# Fitting an antibody Fv to a PaaI family thioesterase

The target was a PaaI family thioesterase from Rhodobacterales. The site was a β-sheet face with a hydrophobic patch, bordered by arginines and loops carrying acidic residues.

Target sequence: MDAAGLIHGETGAQNLIGWTVDVRQPDGRARLYLDVDDRHSNRHGVLHGGIQAMLLDSACGYSGSLYLDPATLPQMMSLSFTTQFLAPCGQGRVMAIGRVTGGGKRTLFIEGALFDADERLVATGTGVYRAR

Starting Fv: VH: EVQLVESGGGLIQPGGSLRLSCAASGLTFQNVMMSWVRQAPGKGLEWVSVIFWGFENTYADSVKGRFTISRDNSKNTLYLQMNSLRAEDTAVYYCARGFFYSRSWGQGTLVTVSS VL: DIQMTQSPSSLSASVGDRVTITCQASQDPVYFFNWYQQKPGKAPKLLIYDAEKLQTGVPSRFSGSGSGTDFTFTISSLQPEDIATYYCQQSLQEPTTFGQGTRLEIK

All structures and outcomes here were computed, and none was verified in the lab. Numbering is sequential along each chain; antibody residues always carry VH or VL, and residues without a chain label are the target's.

In the starting model, VH Met33 and VH Trp53 covered the patch around Ile97 and Phe115, while the backbone of VH residues 99 to 101 hydrogen-bonded to Glu119. Each mutant was built on, and compared with, the best design so far, the incumbent.

## Mutant 1

VH p.Val32Ile + VL p.Val30Ile ranked about level with the starting design, which remained the incumbent. Each isoleucine did the valine's job, VH Ile32 against Arg120 and VL Ile30 against Leu6. The extra carbon found no new partner at either position.

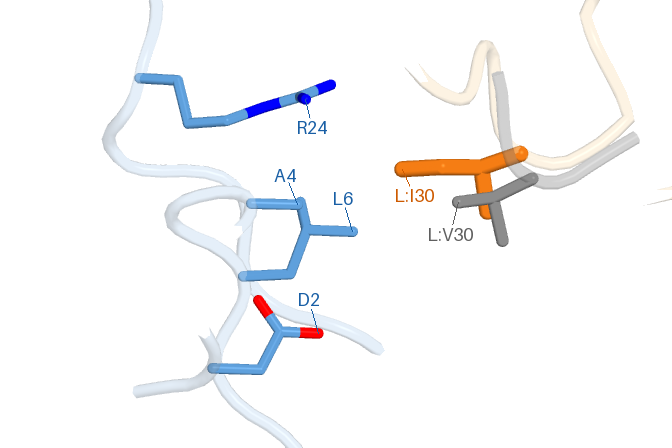
VL p.Val30Ile near Leu6 and Arg24, with the old side chain gray, the new one orange and target residues blue. Each close-up shows one of several predicted models, with close polar atoms joined by dashes; a bond that most other predictions lack is treated as absent in the text.

## Mutant 2

VH p.Trp53Phe + VH p.Phe100Leu + VL p.Asp28Val + VL p.Leu92Asn left the ranking essentially unchanged and was not kept. VH Phe53 traded the tryptophan's contacts with Ile97, Ala113 and Phe115 for Leu121, while VL Val28 settled against Ala4. VH Leu100 still touched Met95 and Glu119, and VL Asn92 retained the backbone hydrogen bond to Gln25. Gains and losses may have cancelled.

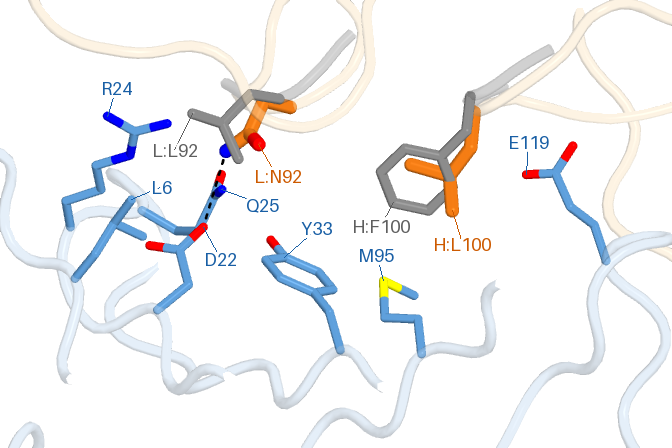
VL p.Leu92Asn + VH p.Phe100Leu, with Gln25, Met95 and Glu119.

## Mutant 3

VH p.Phe99Tyr + VH p.Phe100Asp + VL p.Asp50Asn ranked far worse. No reliable pose emerged, so only the old contacts offer clues. Aspartate replaced a ring lying against Met95 and Glu119, plausibly introducing charge repulsion, and VL Asn50 lacked the charge that had paired with Arg93.

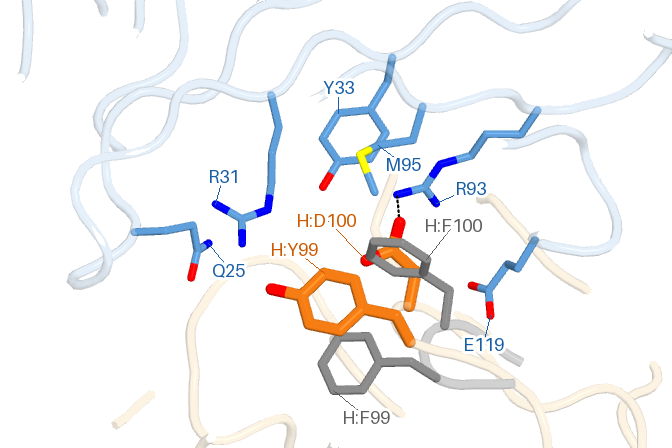
VH p.Phe99Tyr + VH p.Phe100Asp, with Tyr33, Met95 and Glu119.

## Mutant 4

VH p.Phe99Glu + VH p.Phe100Leu + VL p.Tyr31Asn was a much poorer predicted binder. The backbone bonds to Glu119 survived, and VL Asn31 only grazed Arg93, as the tyrosine had. Since mutant 2 had tolerated VH Leu100, the likelier culprit was VH Glu99, a negative charge placed by an acidic loop, although it was not tested alone.

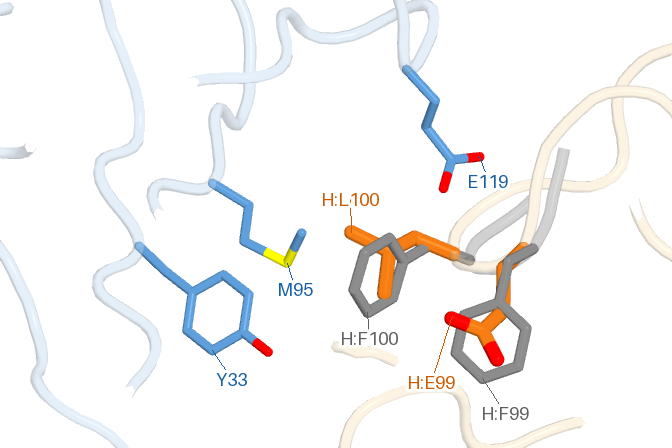
VH p.Phe99Glu + VH p.Phe100Leu beside Tyr33, Met95 and Glu119.

## Mutant 5

VH p.Phe99Trp + VH p.Phe100Tyr + VH p.Tyr101Phe ranked far worse than the incumbent. All three positions had held Glu119 through their backbone, and the mutant could not be placed with confidence. Though every side chain stayed aromatic, the added bulk may have disturbed the shape of CDR-H3.

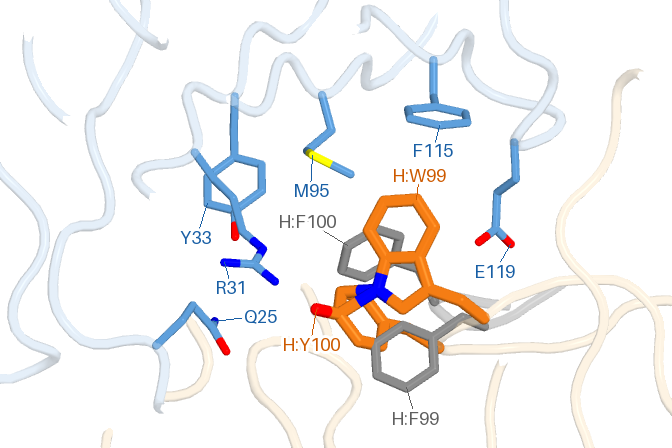
VH p.Phe99Trp + VH p.Phe100Tyr laid onto the earlier design's pose, near Met95, Phe115 and Glu119.

## Mutant 6

VH p.Val32Tyr + VH p.Tyr101Ala was a better predicted binder and became the incumbent. VH Tyr32 kept the contact with Arg120, where a ring could offer a broader surface than valine. VH Ala101 preserved the backbone bond to Glu119, which evidently needed no large side chain. VH Met33 also reached Met95, while VH Asn31 stopped packing against Leu121. Either replacement could have supplied the gain.

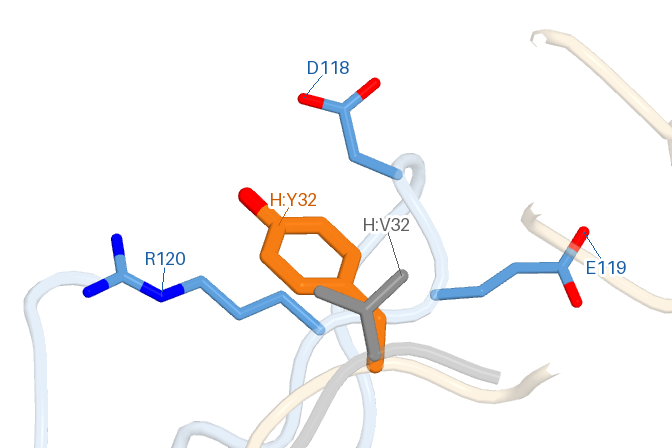
VH p.Val32Tyr beside Asp118, Glu119 and Arg120.

## Mutant 7

VH p.Asn31Ile + VH p.Phe55Glu + VL p.Phe32Val ranked worse. VH Ile31 gained contact with Arg120, but VH Glu55 lost the ring's packing against Arg99 without forming a salt bridge. VL Val32 still reached Arg93 but no longer Tyr33. The lost aromatic surfaces probably outweighed the gain.

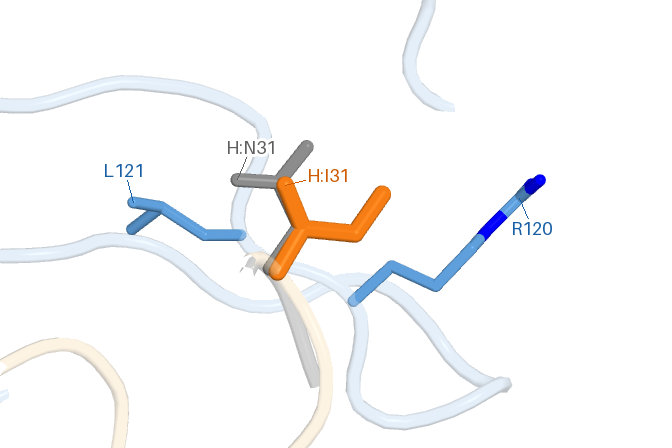
VH p.Asn31Ile next to Arg120 and Leu121.

## Mutant 8

VH p.Arg97Lys + VL p.Phe32Asp + VL p.Asp50Val was a far poorer predicted binder. VH Lys97 lost the arginine's hydrogen bond to the Asp118 backbone. The salt bridge to Arg93 moved from VL Asp50 to VL Asp32, at the cost of the ring that had covered Tyr33 and Arg93. A relocated charge pair apparently could not offset these losses.

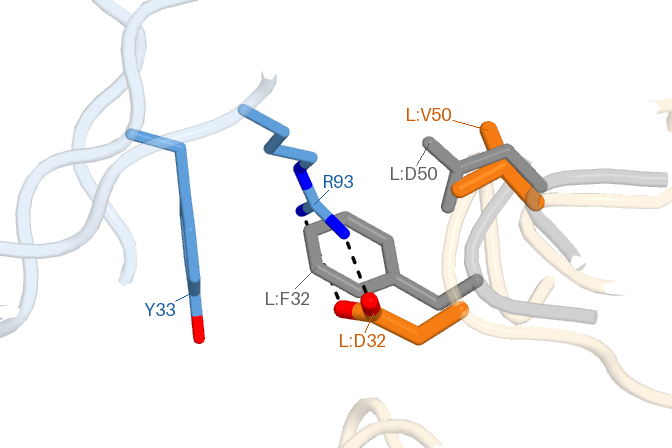
VL p.Phe32Asp + VL p.Asp50Val, with Tyr33 and Arg93.

## Mutant 9

VH p.Glu56Gln + VH p.Thr58Lys + VH p.Phe100Ile + VL p.Asp28Phe ranked worse. VH Gln56 hydrogen-bonded to Arg29, and VH Lys58 added a salt bridge to Asp27 but also approached the positive Arg31. VH Ile100 lost the Tyr33 contact that phenylalanine made in this incumbent, and VL Phe28 stayed peripheral. Repulsion, lost packing or both may have been responsible.

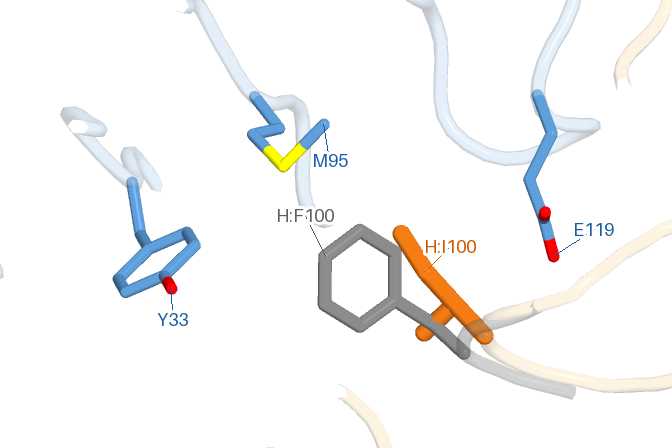
VH p.Phe100Ile among Tyr33, Met95 and Glu119.

## Mutant 10

VH p.Asn31Asp + VH p.Met33Ile + VH p.Gly54Asn + VH p.Phe55Ile ranked better, and all four replacements were carried forward. VH Asp31 kept the backbone bond to Leu121 and came against Arg120, whose charge may have suited it. VH Ile33 held Phe115 and Glu119 but gave up Met95, VH Ile55 preserved the Arg99 contact, and VH Asn54 had no stable partner. These modest shifts did not clearly explain the gain.

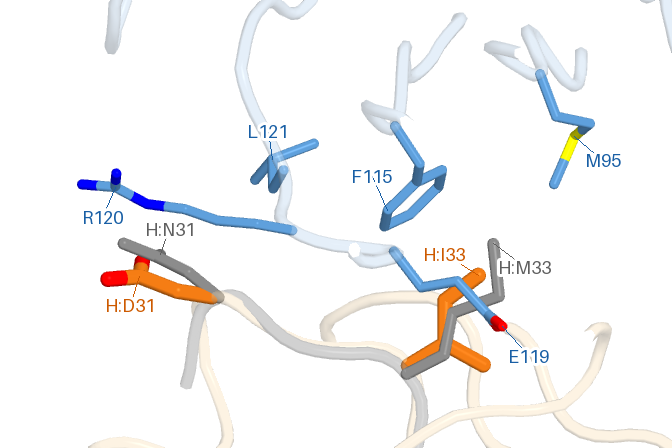
VH p.Asn31Asp + VH p.Met33Ile, with Phe115, Glu119, Arg120 and Leu121.

## Mutant 11

VH p.Asn57Asp + VL p.Gln93Arg ranked about the same, so the incumbent stayed. Where glutamine had only brushed the target, VL Arg93 formed a salt bridge with Asp22 and a hydrogen bond to the Ala4 backbone. VH Asp57 remained at the fringe of Arg29. Exposed polar contacts compete with water, which may explain the lack of benefit.

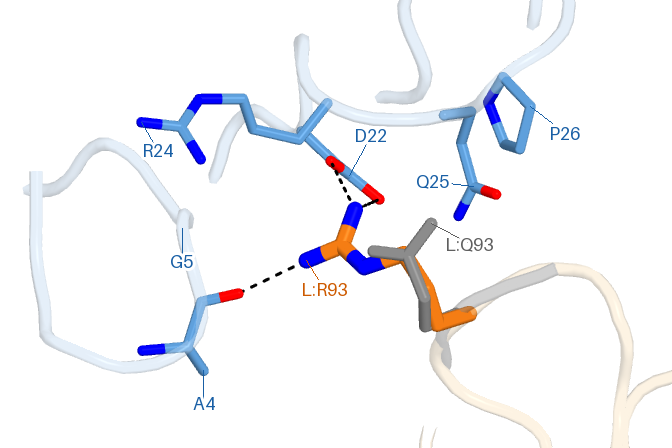
VL p.Gln93Arg near Ala4, Asp22 and Arg24.

## Mutant 12

VH p.Phe52Trp + VH p.Gly98Asn + VL p.Gln93Ser was a much poorer predicted binder. VH Trp52 kept Met95 but lost Ile97 and Phe115. VH Asn98 gained contacts with Asp118 and Glu119, yet VH Ile33 lost both its backbone bond and its packing with Glu119. VL Ser93 hardly engaged. The two larger VH side chains may have crowded the centre of the interface.

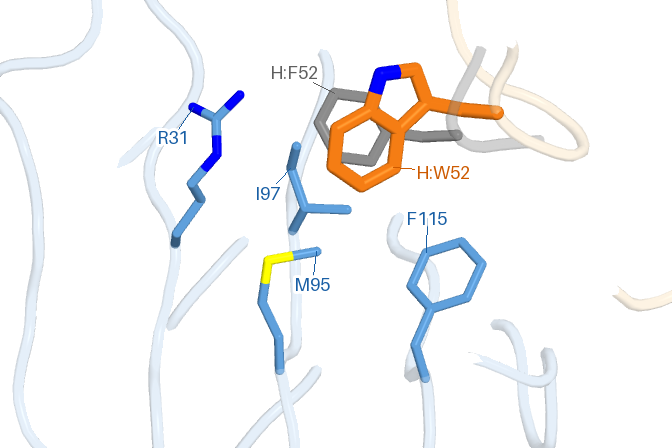
VH p.Phe52Trp with Met95, Ile97 and Phe115.

## Mutant 13

VH p.Phe52Ile + VH p.Glu56Ala + VL p.Gln93Arg ranked better and took over as incumbent. VH Ile52 released Met95 but held Ile97 and Phe115, and VH Ala56 rested on Arg29 without the former salt bridges to Arg29 and Arg99. VH Asn54 and VH Ile55 gained backbone hydrogen bonds to Arg99, and the latter reached Ile97, suggesting that smaller side chains let CDR-H2 sit closer.

VL Arg93 again engaged Ala4 and Asp22, now also lying against Arg24 and Gln25. It had brought no net gain in mutant 11, so the CDR-H2 replacements probably mattered, alone or together with it.

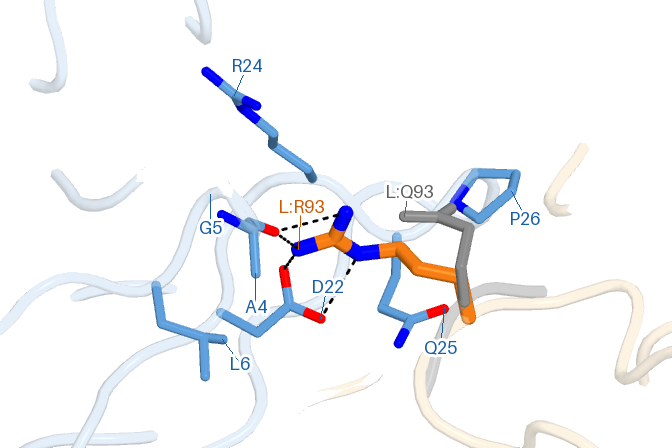
VL p.Gln93Arg with Ala4, Asp22, Arg24 and Gln25.

## Mutant 14

VH p.Trp53Ser + VH p.Gly98Lys + VH p.Arg103Trp ranked far worse, with no dependable pose. In the incumbent, VH Trp53 had covered Ala113, Phe115, Leu121 and Thr124, and VH Arg103 had bonded to the Ala117 backbone. As in mutant 12, a side chain replacing VH Gly98 may have lacked room beside Glu119, but the three effects could not be separated.

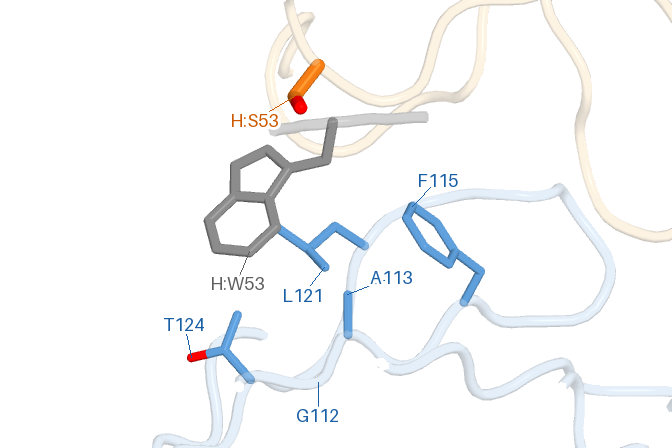
VH p.Trp53Ser laid onto the earlier design's pose, near Ala113, Phe115, Leu121 and Thr124.

## Mutant 15

VH p.Arg97His + VL p.Asp28Asn was a comparable predicted binder and was not adopted. VH His97 reproduced the hydrogen bond to the Asp118 backbone, and VL Asn28 skimmed Ala4 as before. A new salt bridge from VH Arg103 to Glu119 brought no evident advantage.

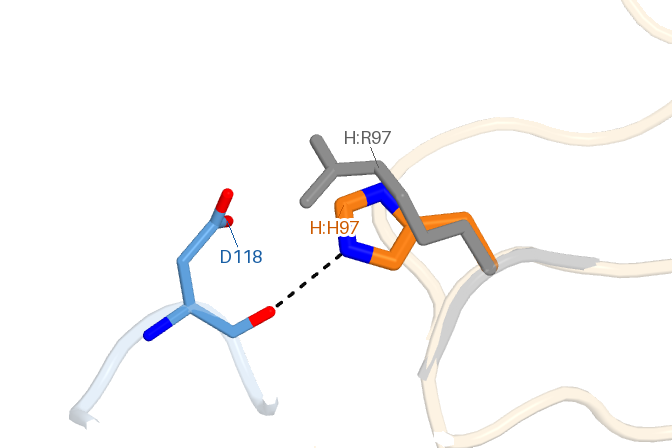
VH p.Arg97His beside Asp118.

## Mutant 16

VH p.Trp53Gly + VH p.Phe99Val + VL p.Tyr31Asp ranked roughly level, leaving the incumbent in place. VH Gly53 gave up nearly all the tryptophan's packing, and VH Arg97 lost its bond to Asp118. VH Val99 kept the backbone bond to Glu119, while VL Asp31 gained a salt bridge with Arg93. Either that bridge compensated, or the tryptophan contributed less than its footprint suggested.

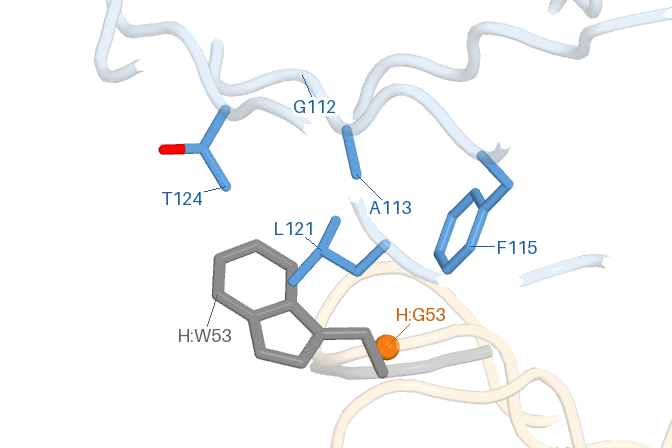
VH p.Trp53Gly with Ala113, Phe115, Leu121 and Thr124.

## Mutant 17

VH p.Ile33Arg + VH p.Ala56Leu was a far poorer predicted binder. VH Arg33 retained the isoleucine's contacts and added a salt bridge to Glu119, and VH Leu56 reached Arg99 as well as Arg29. However, VH Ile52 lost Ile97, and VH Trp53 slid from Leu121 and Thr124 toward Glu111 and Gly112. Burying a charge beside Phe115, or displacing CDR-H2 with extra bulk, may have cost more than the bridge returned.

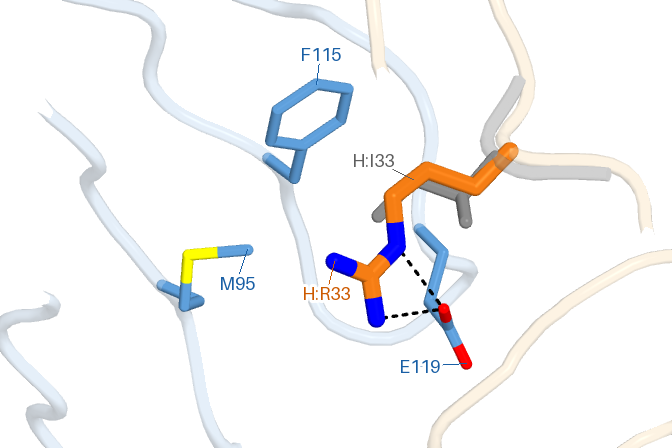
VH p.Ile33Arg among Met95, Phe115 and Glu119.

## The resulting design

Mutant 13 was the best overall, adding its replacements to those of mutants 6 and 10. It ranked far better than the start, and its interface was predicted with confidence.

Final Fv: VH: EVQLVESGGGLIQPGGSLRLSCAASGLTFQDYIMSWVRQAPGKGLEWVSVIIWNIANTYADSVKGRFTISRDNSKNTLYLQMNSLRAEDTAVYYCARGFFASRSWGQGTLVTVSS VL: DIQMTQSPSSLSASVGDRVTITCQASQDPVYFFNWYQQKPGKAPKLLIYDAEKLQTGVPSRFSGSGSGTDFTFTISSLQPEDIATYYCQQSLREPTTFGQGTRLEIK

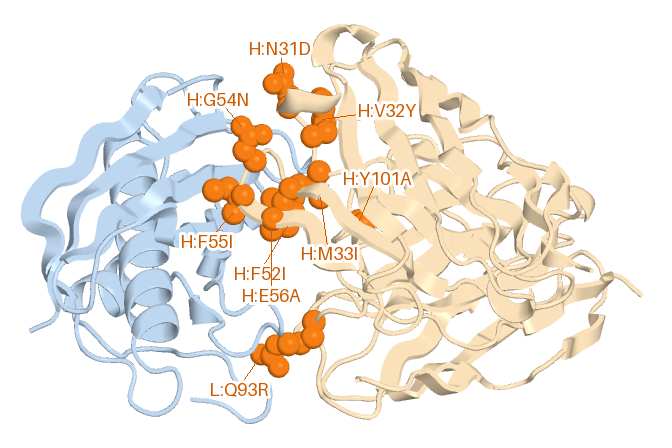
The whole final complex, with the target pale blue, the binder pale orange and side chains that differ from the start as orange spheres.

## What this target wants

The predictions favored a backbone grip on the target's acidic loop, with VH residues 33 and 99 to 101 bonding to Glu119 and VH residue 31 to Leu121. Around it, they favored uncharged, largely hydrophobic side chains: VH Tyr32 on Arg120, VH Ile33 on Phe115 and VH Phe100 on Tyr33 and Met95. Smaller residues sufficed at VH positions 99 and 101.

On the sheet, the preferred CDR-H2 combined aliphatic VH Ile52 and VH Ile55 over Ile97 with a small VH Ala56. The preferred light chain offered aromatic VL Phe32 and acidic VL Asp50 to target Arg93, with basic VL Arg93 facing Asp22.

Because replacements always came in groups, the cautions are inferences. The predictions disfavored designs with a charge at VH position 33, 99 or 100, a side chain in place of VH Gly98, tryptophan at VH position 52 or 99, or no ring at VL position 32. New salt bridges did not rescue designs that gave up central packing.